# Nanobody design against a Cro/Cl family transcriptional regulator

The target is a Cro/Cl family transcriptional regulator from Bacillota.

Target sequence: MLNHKMKIARMEKGYTQQQLAQKIGITRQTISLIEKGAYNPSLKLCMEICYELEKTLDQLFWIDKEGD

Starting nanobody, numbered sequentially along the chain: QVQLVESGGGLVQAGGSLRLSCAVSGRTEYIETGGWFRQAPGKEREFVAGILWDDDFTYVADSAKGRFTISRDNAKNSVYLQMDSLKPEDTALYYCAAWIDPDDVDDPPLRDRLYWGQGTQVTVSS

Modelled complex:
């Protein structure tokens, strides 16, 4: 399931996937997999993404239970 | 490689409407997202609205929610920002932006790119 909220938050910052990956210290491919919903990051990684994108966990990673 | 040209800016009275257009040309087949940013004098550039190319999912920043609508026309390779109920604080230089989807591109120079237009001025008088 695509993570639209993370992709939009990255867009808000004007970042490419590579720029975000470099700032967090992970690979661009990992960012791509997270945004596609193909990789579930650890809580620590979720928090690092949230700090960099200036968002909260619920803004980026909350799964709407009504949508499934 | 990807060129963006904004148009549709101008002077409008508060409460009025404008529609900004962004013509996208060049290697457009791999665009991931399009968006609009703005920058008022003395302020940092801020995000206004974005649209995801595959499913047309849209998002509008809180400052413009309910007033601005982003859309696209694939046949014309264009992105639009419909701005309604304009306020003087919407006065800014508006920039179109486009992101290239790096997973669909075999050409490394094009991978993971962000392109900007030159901007179009919107001025809202009170």
């Amino acid at each position: 399931m695509l993570n639209h909220k993370m992709k939009i938050a990255r867009m808000e910052k004007g970042y490419t996937q590579q720029q975000l990956a470099q700032k967090i210290g992970i690979t661009r491919q990992t960012i791509s997999l997270i945004e596609k919903g193909a990789y579930n990051p650890s809580l620590k990684l979720c928090m690092e993404i949230c700090y960099e994108l200036e968002k909260t966990l619920d803004q980026l990673f909350w799964i709407d239970k009504e949508g499934d | 490689q990807v060129q963006l040209v904004e148009s549709g800016g101008g002077l409008v009275q508060a409460g009025g409407s404008l529609r900004l257009s962004c013509a996208v040309s060049g290697r457009t087949e791999y665009i991931e997202t399009g968006g609009w940013f703005r920058q008022a004098p003395g302020k940092e550039r801020e995000f206004v609205a974005g649209i995801l190319w595959d499913d047309d999912f849209t998002y509008v920043a809180d400052s413009a929610k309910g007033r601005f609508t982003i859309s696209r026309d694939n046949a014309k390779n264009s992105v639009y920002l419909q701005m309604d109920s304009l306020k003087p604080e919407d006065t800014a230089l508006y920039y179109c932006a486009a992101w290239i989807d790096p997973d669909d591109v075999d050409d490394p120079p094009l991978r993971d790119r962000l392109y900007w237009g030159q901007g179009t001025q919107v001025t809202v008088s009170s």

Every structure and every effect on binding here is a computed prediction, not a measurement.

## 1. D55H + Y59H

Problem: How does the starting nanobody, the first incumbent, respond to D55H + Y59H in CDR2?

Solution: Predicted binding is about the same, so the incumbent stays. Binder H55 rests against target H4 without the aspartate's hydrogen bond. Binder H59 keeps the tyrosine's contact with target I8 but loses E12. Nearby, binder T33, F47 and W99 leave target M11, while binder F37 reaches M11 and E12. The lost hydrogen bonds appear dispensable, or else the rearrangement compensates.

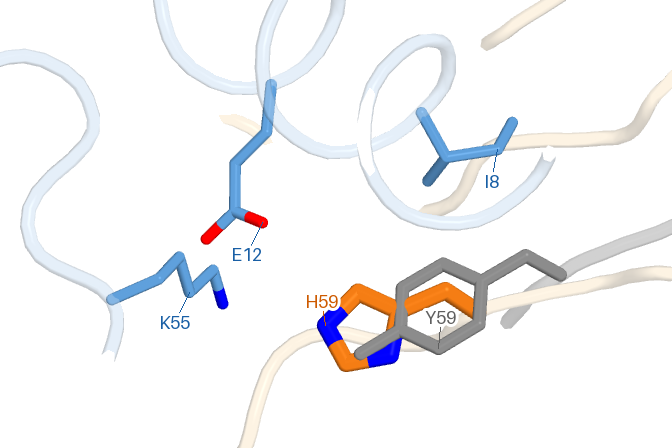
Y59H beside target I8, E12 and K55, with the old side chain gray, the new one orange and target residues blue. Dashes in these pictures mark polar contacts in a single prediction; the description keeps to bonds found in a majority of the models.

## 2. G34A + F57Y

Problem: What follows from G34A + F57Y, in CDR1 and CDR2?

Solution: The pair is predicted to be harmless, with no gain, and is not kept. Binder A34 only grazes target M11, as the glycine does. Binder Y57 retains the ring's contact with target H4 and adds I8, while binder L52 loses target K7. These modest shifts may offset each other.

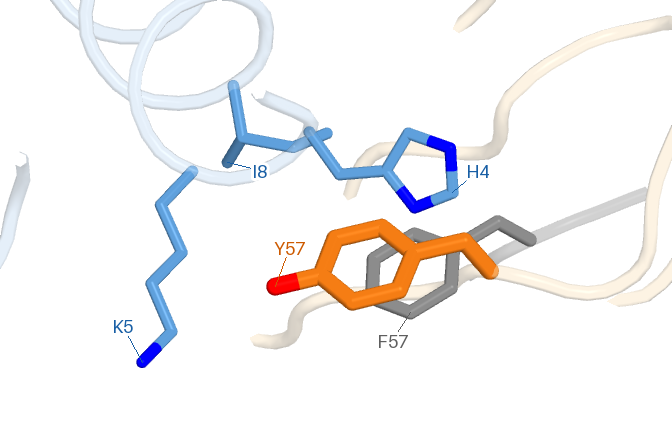
F57Y with target H4, K5 and I8.

## 3. D55E

Problem: Does lengthening a CDR2 acid with D55E matter?

Solution: Computed binding holds level, and the incumbent remains. Either acid at binder position 55 forms a hydrogen bond to target H4. The extra methylene seems to fit without offering anything new.

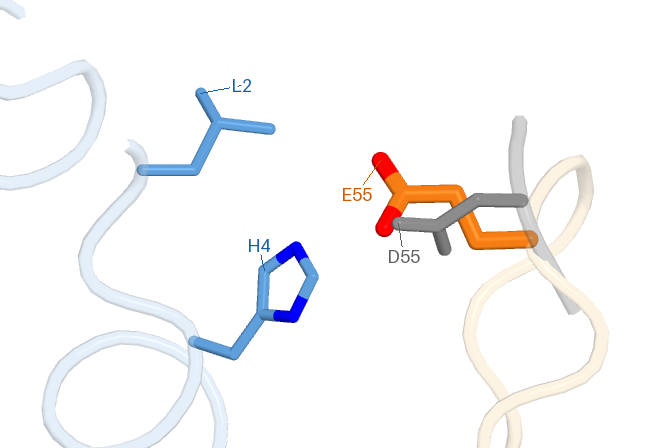
D55E with target L2 and H4.

## 4. G50K

Problem: What does G50K in CDR2 do?

Solution: Predicted affinity falls sharply, and the mutant is dropped. Binder G50 lies just within reach of target M11. The lysine mutant cannot be placed reliably on the target, so its contacts are unknown. A long, charged side chain probably lacks room beside this nonpolar part of the helix.

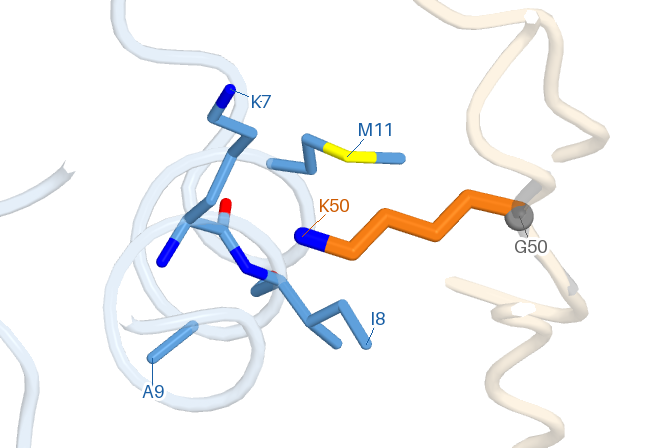
G50K laid onto the incumbent's pose, with target K7, I8, A9 and M11.

## 5. L52A + D112W

Problem: How does L52A + D112W, in CDR2 and CDR3, compare with the incumbent?

Solution: Predicted binding is weaker, so neither change is kept. In the incumbent, binder L52 lies against target H4 and K7. Binder D112 hydrogen-bonds to target T16 and the backbone of Q17 and Q18, and also touches R28. The mutant's pose is uncertain. Alanine gives up nonpolar surface, and tryptophan puts bulk where a small polar group fits, so either could be responsible.

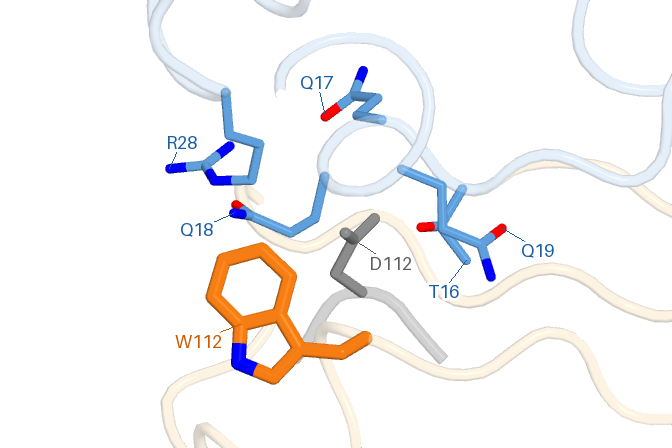
D112W with target T16, Q17, Q18, Q19 and R28.

## 6. G50R + P102I

Problem: What is the effect of G50R + P102I, in CDR2 and CDR3?

Solution: Computed binding goes down steeply, leaving the incumbent in place. Beforehand, binder G50 skims target M11 and binder P102 sits against target Q17 and R28. No dependable pose emerges for the mutant. The resemblance to G50K makes crowding by arginine a reasonable suspect, but replacing the proline may also disturb CDR3.

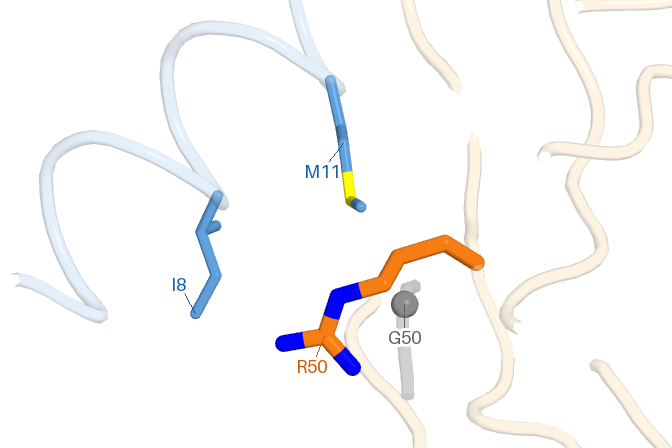
G50R with target I8 and M11.

## 7. P102Y

Problem: What happens when P102Y puts an aromatic ring in CDR3?

Solution: Predicted affinity is essentially unchanged, and the change is set aside. Binder Y102 keeps the proline's contact with target R28 but loses Q17, and binder D112 loses its hydrogen bond to target T16. The loop apparently does not require proline here.

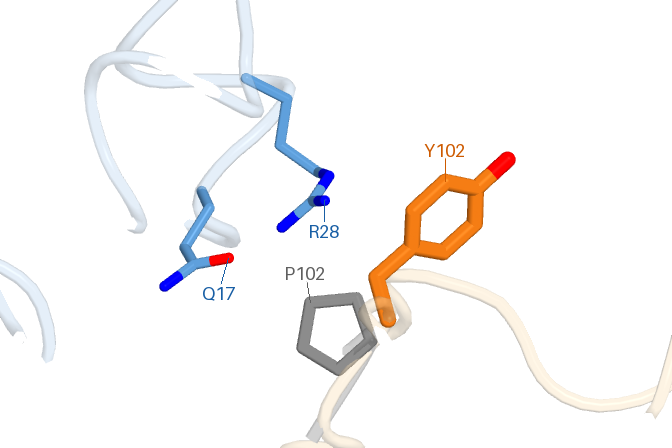
P102Y with target Q17 and R28.

## 8. G50E

Problem: How does an acid fare in CDR2 with G50E?

Solution: The change is predicted to impair binding and is discarded. The glycine's marginal contact with target M11 gives way to an unreliable pose. Since G50E and G50K both lower predicted affinity, the sign of the charge is unlikely to be the main issue. Limited space, or the cost of burying any charge, fits both.

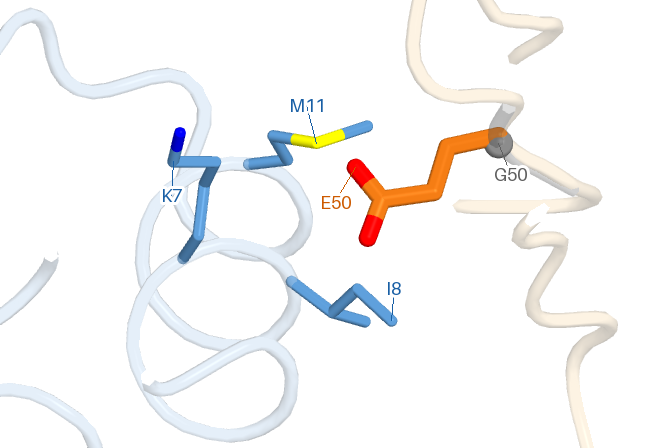
G50E laid onto the incumbent's pose, with target K7, I8 and M11.

## 9. D112N

Problem: What comes of removing a CDR3 charge with D112N?

Solution: The change is predicted to be harmless but no better, so the incumbent stands. Binder N112 reproduces the aspartate's hydrogen bonds to target T16 and the backbone of Q17 and Q18, and still touches R28. Elsewhere, binder E32 fits less closely against target K7. Shape and hydrogen bonding seem to matter more than charge at position 112.

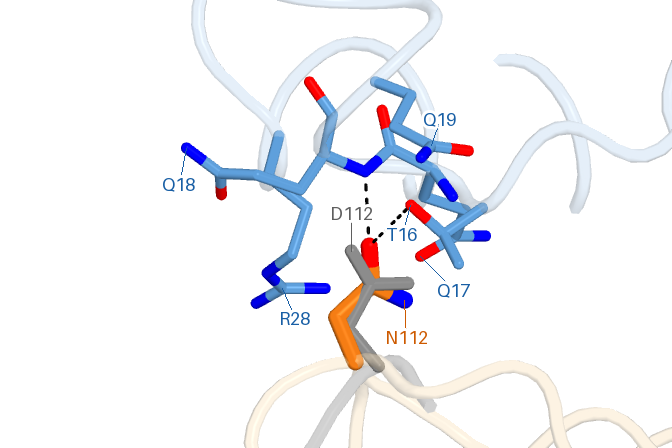
D112N with target T16, Q17, Q18, Q19 and R28.

## 10. F57Y + R113L

Problem: Where does F57Y + R113L, in CDR2 and CDR3, leave the design?

Solution: Predicted binding is stronger, and this mutant becomes the incumbent. Binder Y57 meets target H4 as phenylalanine does. Binder L113 settles against target T16, which the arginine hardly reaches. Meanwhile, binder D112 loses T16, and binder E32 loses its close fit against target K7. Leucine may suit the threonine's methyl group while removing positive charge near a basic surface. F57Y brings no predicted gain alongside G34A, which hints at R113L, but neither is tested alone.

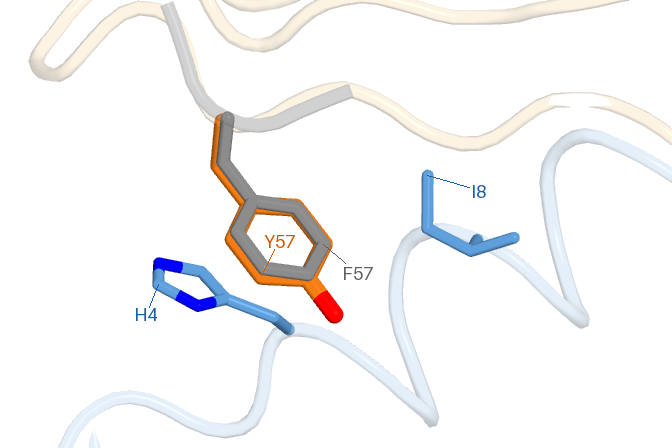
F57Y with target H4 and I8.

## 11. D55G + Y59R

Problem: How does the incumbent respond to D55G + Y59R in CDR2?

Solution: Predicted affinity falls, and the pair is rejected. Binder G55 has no lasting target contact, so the hydrogen bond to target H4 disappears. Binder R59 keeps target I8 and replaces the tyrosine's hydrogen bond to E12 with a salt bridge, but also approaches the positive target K55. Binder T33 loses target M11, despite small gains elsewhere. Repulsion or a looser loop could outweigh the salt bridge.

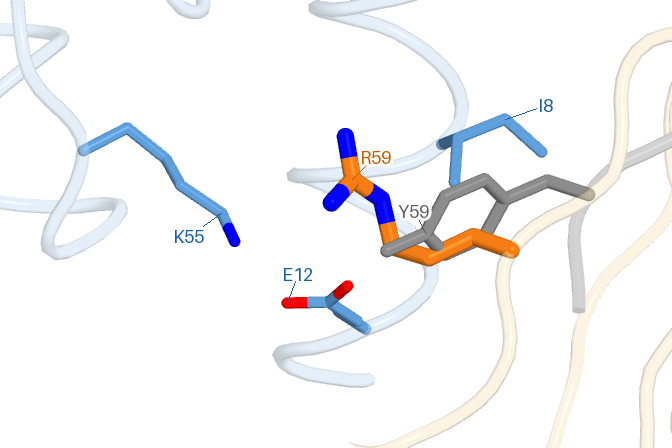
Y59R with target I8, E12 and K55.

## 12. D103S + L113I

Problem: What results from D103S + L113I in CDR3?

Solution: The pair is predicted to be very harmful, and the incumbent stays. Binder D103 forms salt bridges with target R28 and K36 and a hydrogen bond to S32, while binder L113 leans on target T16. The mutant has no trustworthy pose. Serine cannot form those salt bridges, which is the likelier explanation, although isoleucine's different branching may contribute.

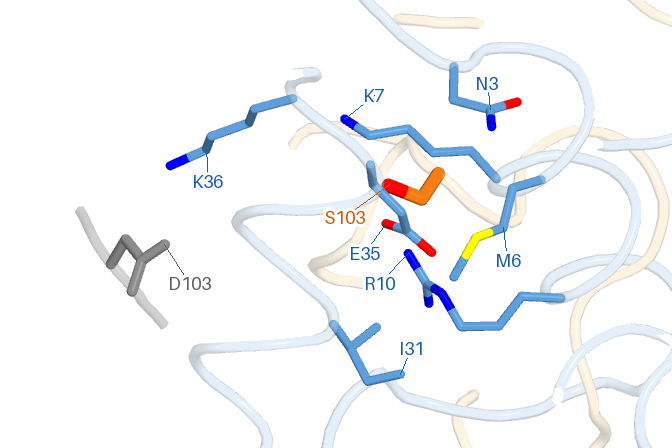
D103S laid onto the incumbent's pose, with nearby target residues including K7, R10, E35 and K36.

## 13. E32D

Problem: Does shortening a CDR1 acid with E32D matter?

Solution: Computed binding goes up, and D32 is carried forward. In the incumbent, binder E32 forms a salt bridge with target R10 but lies near the negative target E35. D32 makes no consistent target contact in this model, and binder L52 gains target I8. Withdrawing from the like charge may be worth more than the salt bridge.

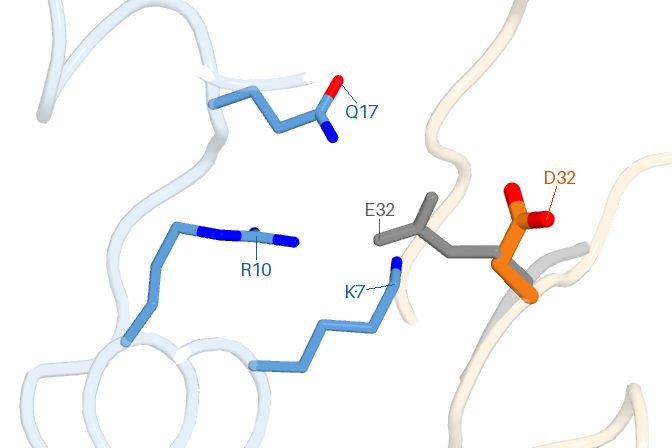
E32D with target K7, R10 and Q17.

## 14. L52I

Problem: What does exchanging isomers with L52I in CDR2 do?

Solution: The change is predicted to improve binding, giving a new incumbent. Binder L52 touches target H4, K7 and I8, whereas I52 touches only H4 and K7 in this model. The contacts do not explain the result. Isoleucine's branching close to the backbone may steady the binder's strand.

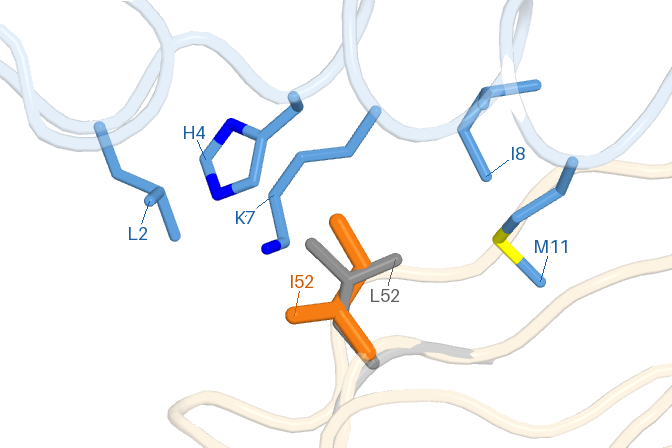
L52I with target L2, H4, K7, I8 and M11.

## 15. D54E + P102E

Problem: How does D54E + P102E, in CDR2 and CDR3, fare?

Solution: Predicted affinity rises, and both changes are kept. Binder position 54 only brushes target L2 with either acid. Binder P102 touches just R28 on the target, but E102 also reaches T16 and Q17 and hydrogen-bonds to the backbone of Q17 and Q18. Binder L113 gains target Q18. A carboxylate suits the exposed backbone NH groups at the start of a helix, so P102E is the likelier contributor, though it is not isolated.

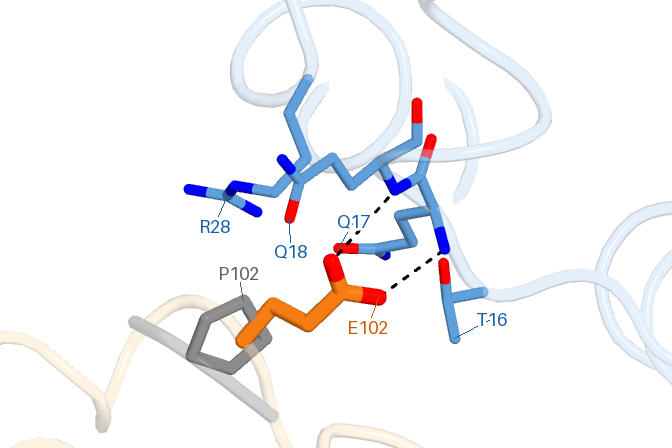
P102E with target T16, Q17, Q18 and R28.

## 16. G34P

Problem: What is the effect of G34P in CDR1?

Solution: Predicted binding is much weaker, so the glycine stays. Both residues make only glancing contact with target M11, and binder L113 loses target Q18. That hardly accounts for so large an effect. Since alanine is tolerated here alongside F57Y, proline's constrained backbone and missing NH may be the cause, distorting the binder's strand.

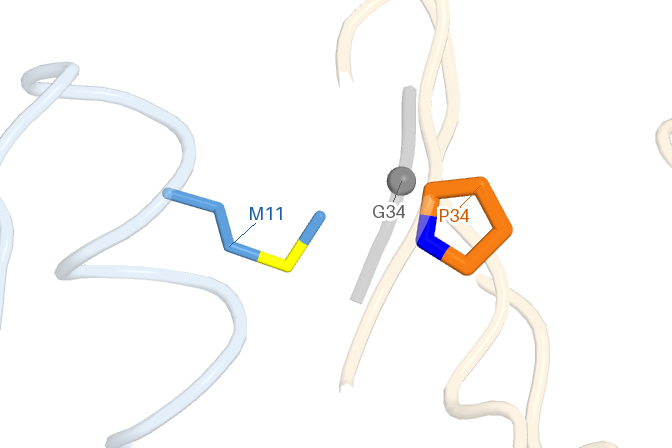
G34P with target M11.

## 17. G50M + Y57L

Problem: What follows from G50M + Y57L in CDR2?

Solution: Computed binding goes down a long way, and the incumbent remains. Binder M50 presses against target I8 and M11, which glycine scarcely reaches, and binder Y59 gains a hydrogen bond to target E12. However, binder L57 keeps only target H4, losing I8. Binder F47 also loses target M11, I52 loses I8, and D55 loosens against H4. Methionine may wedge its neighbors away, though the missing aromatic ring could share the blame.

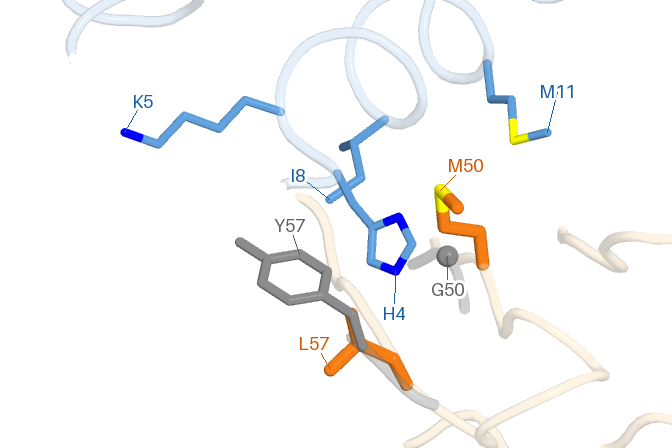
G50M + Y57L with target H4, K5, I8 and M11.

## 18. I52H

Problem: How does I52H in CDR2 compare with the incumbent?

Solution: The change is predicted to impair binding severely and is not kept. Binder I52 now touches target H4, K7 and I8, while H52 misses I8. Binder D55 loosens against target H4, and binder W99 loses target G14. A flat, polar ring probably fills this site less well than a branched aliphatic side chain.

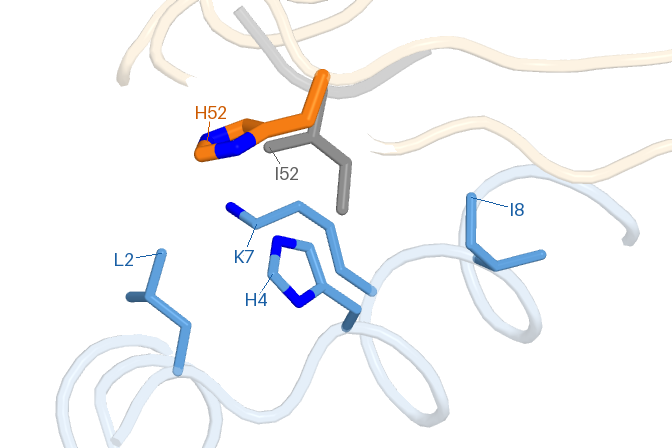
I52H with target L2, H4, K7 and I8.

## What this target wants from a binder

The best design is mutant 15, which carries E32D + L52I + D54E + F57Y + P102E + R113L. Its predicted binding is far stronger than the starting nanobody's, and its interface is modelled with confidence.

Final sequence: QVQLVESGGGLVQAGGSLRLSCAVSGRTEYIDTGGWFRQAPGKEREFVAGIIWEDDYTYVADSAKGRFTISRDNAKNSVYLQMDSLKPEDTALYYCAAWIDEDDVDDPPLRDLLYWGQGTQVTVSS

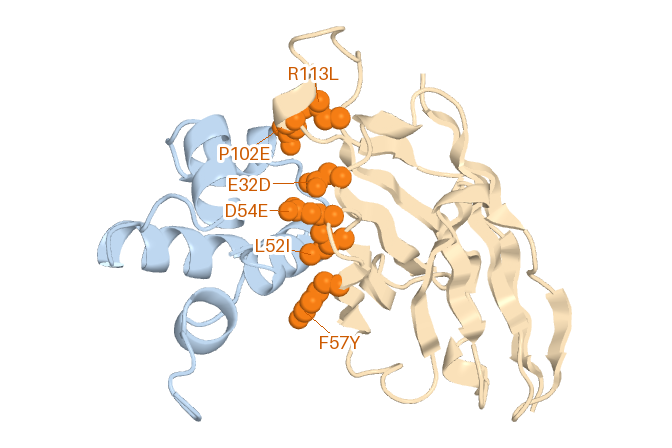
The final complex, with the target pale blue, the binder pale orange and side chains that differ from the start as orange spheres.

Along the target helix bearing H4, K7, I8 and M11, the predictions favor close nonpolar and aromatic contact. Binder position 52 does best with isoleucine. Binder Y57 covers target H4 and I8, Y59 adds to I8, and T33, F47 and W99 surround M11. Binder D55 hydrogen-bonds to target H4, though glutamate also serves. At binder position 32, the predictions favor the shorter acid, which forms a salt bridge with target K7 in the final model.

From target T16 to K36, the predictions favor well-placed acids in CDR3. Binder E102 meets the backbone of target Q17 and Q18, and D103 engages R28, S32 and K36. Binder L113 supplies a nonpolar contact with target T16 and Q18. Support for these residues comes from the modelled contacts and paired changes.

The predictions argue against replacing binder G50 with a long side chain, and against proline at 34 or histidine at 52. With less certainty, they also disfavor losing the acid at 103, tryptophan at 112, and arginine at 59 near target K55. An added contact or salt bridge is no guarantee of higher predicted affinity if its neighbors pay for it.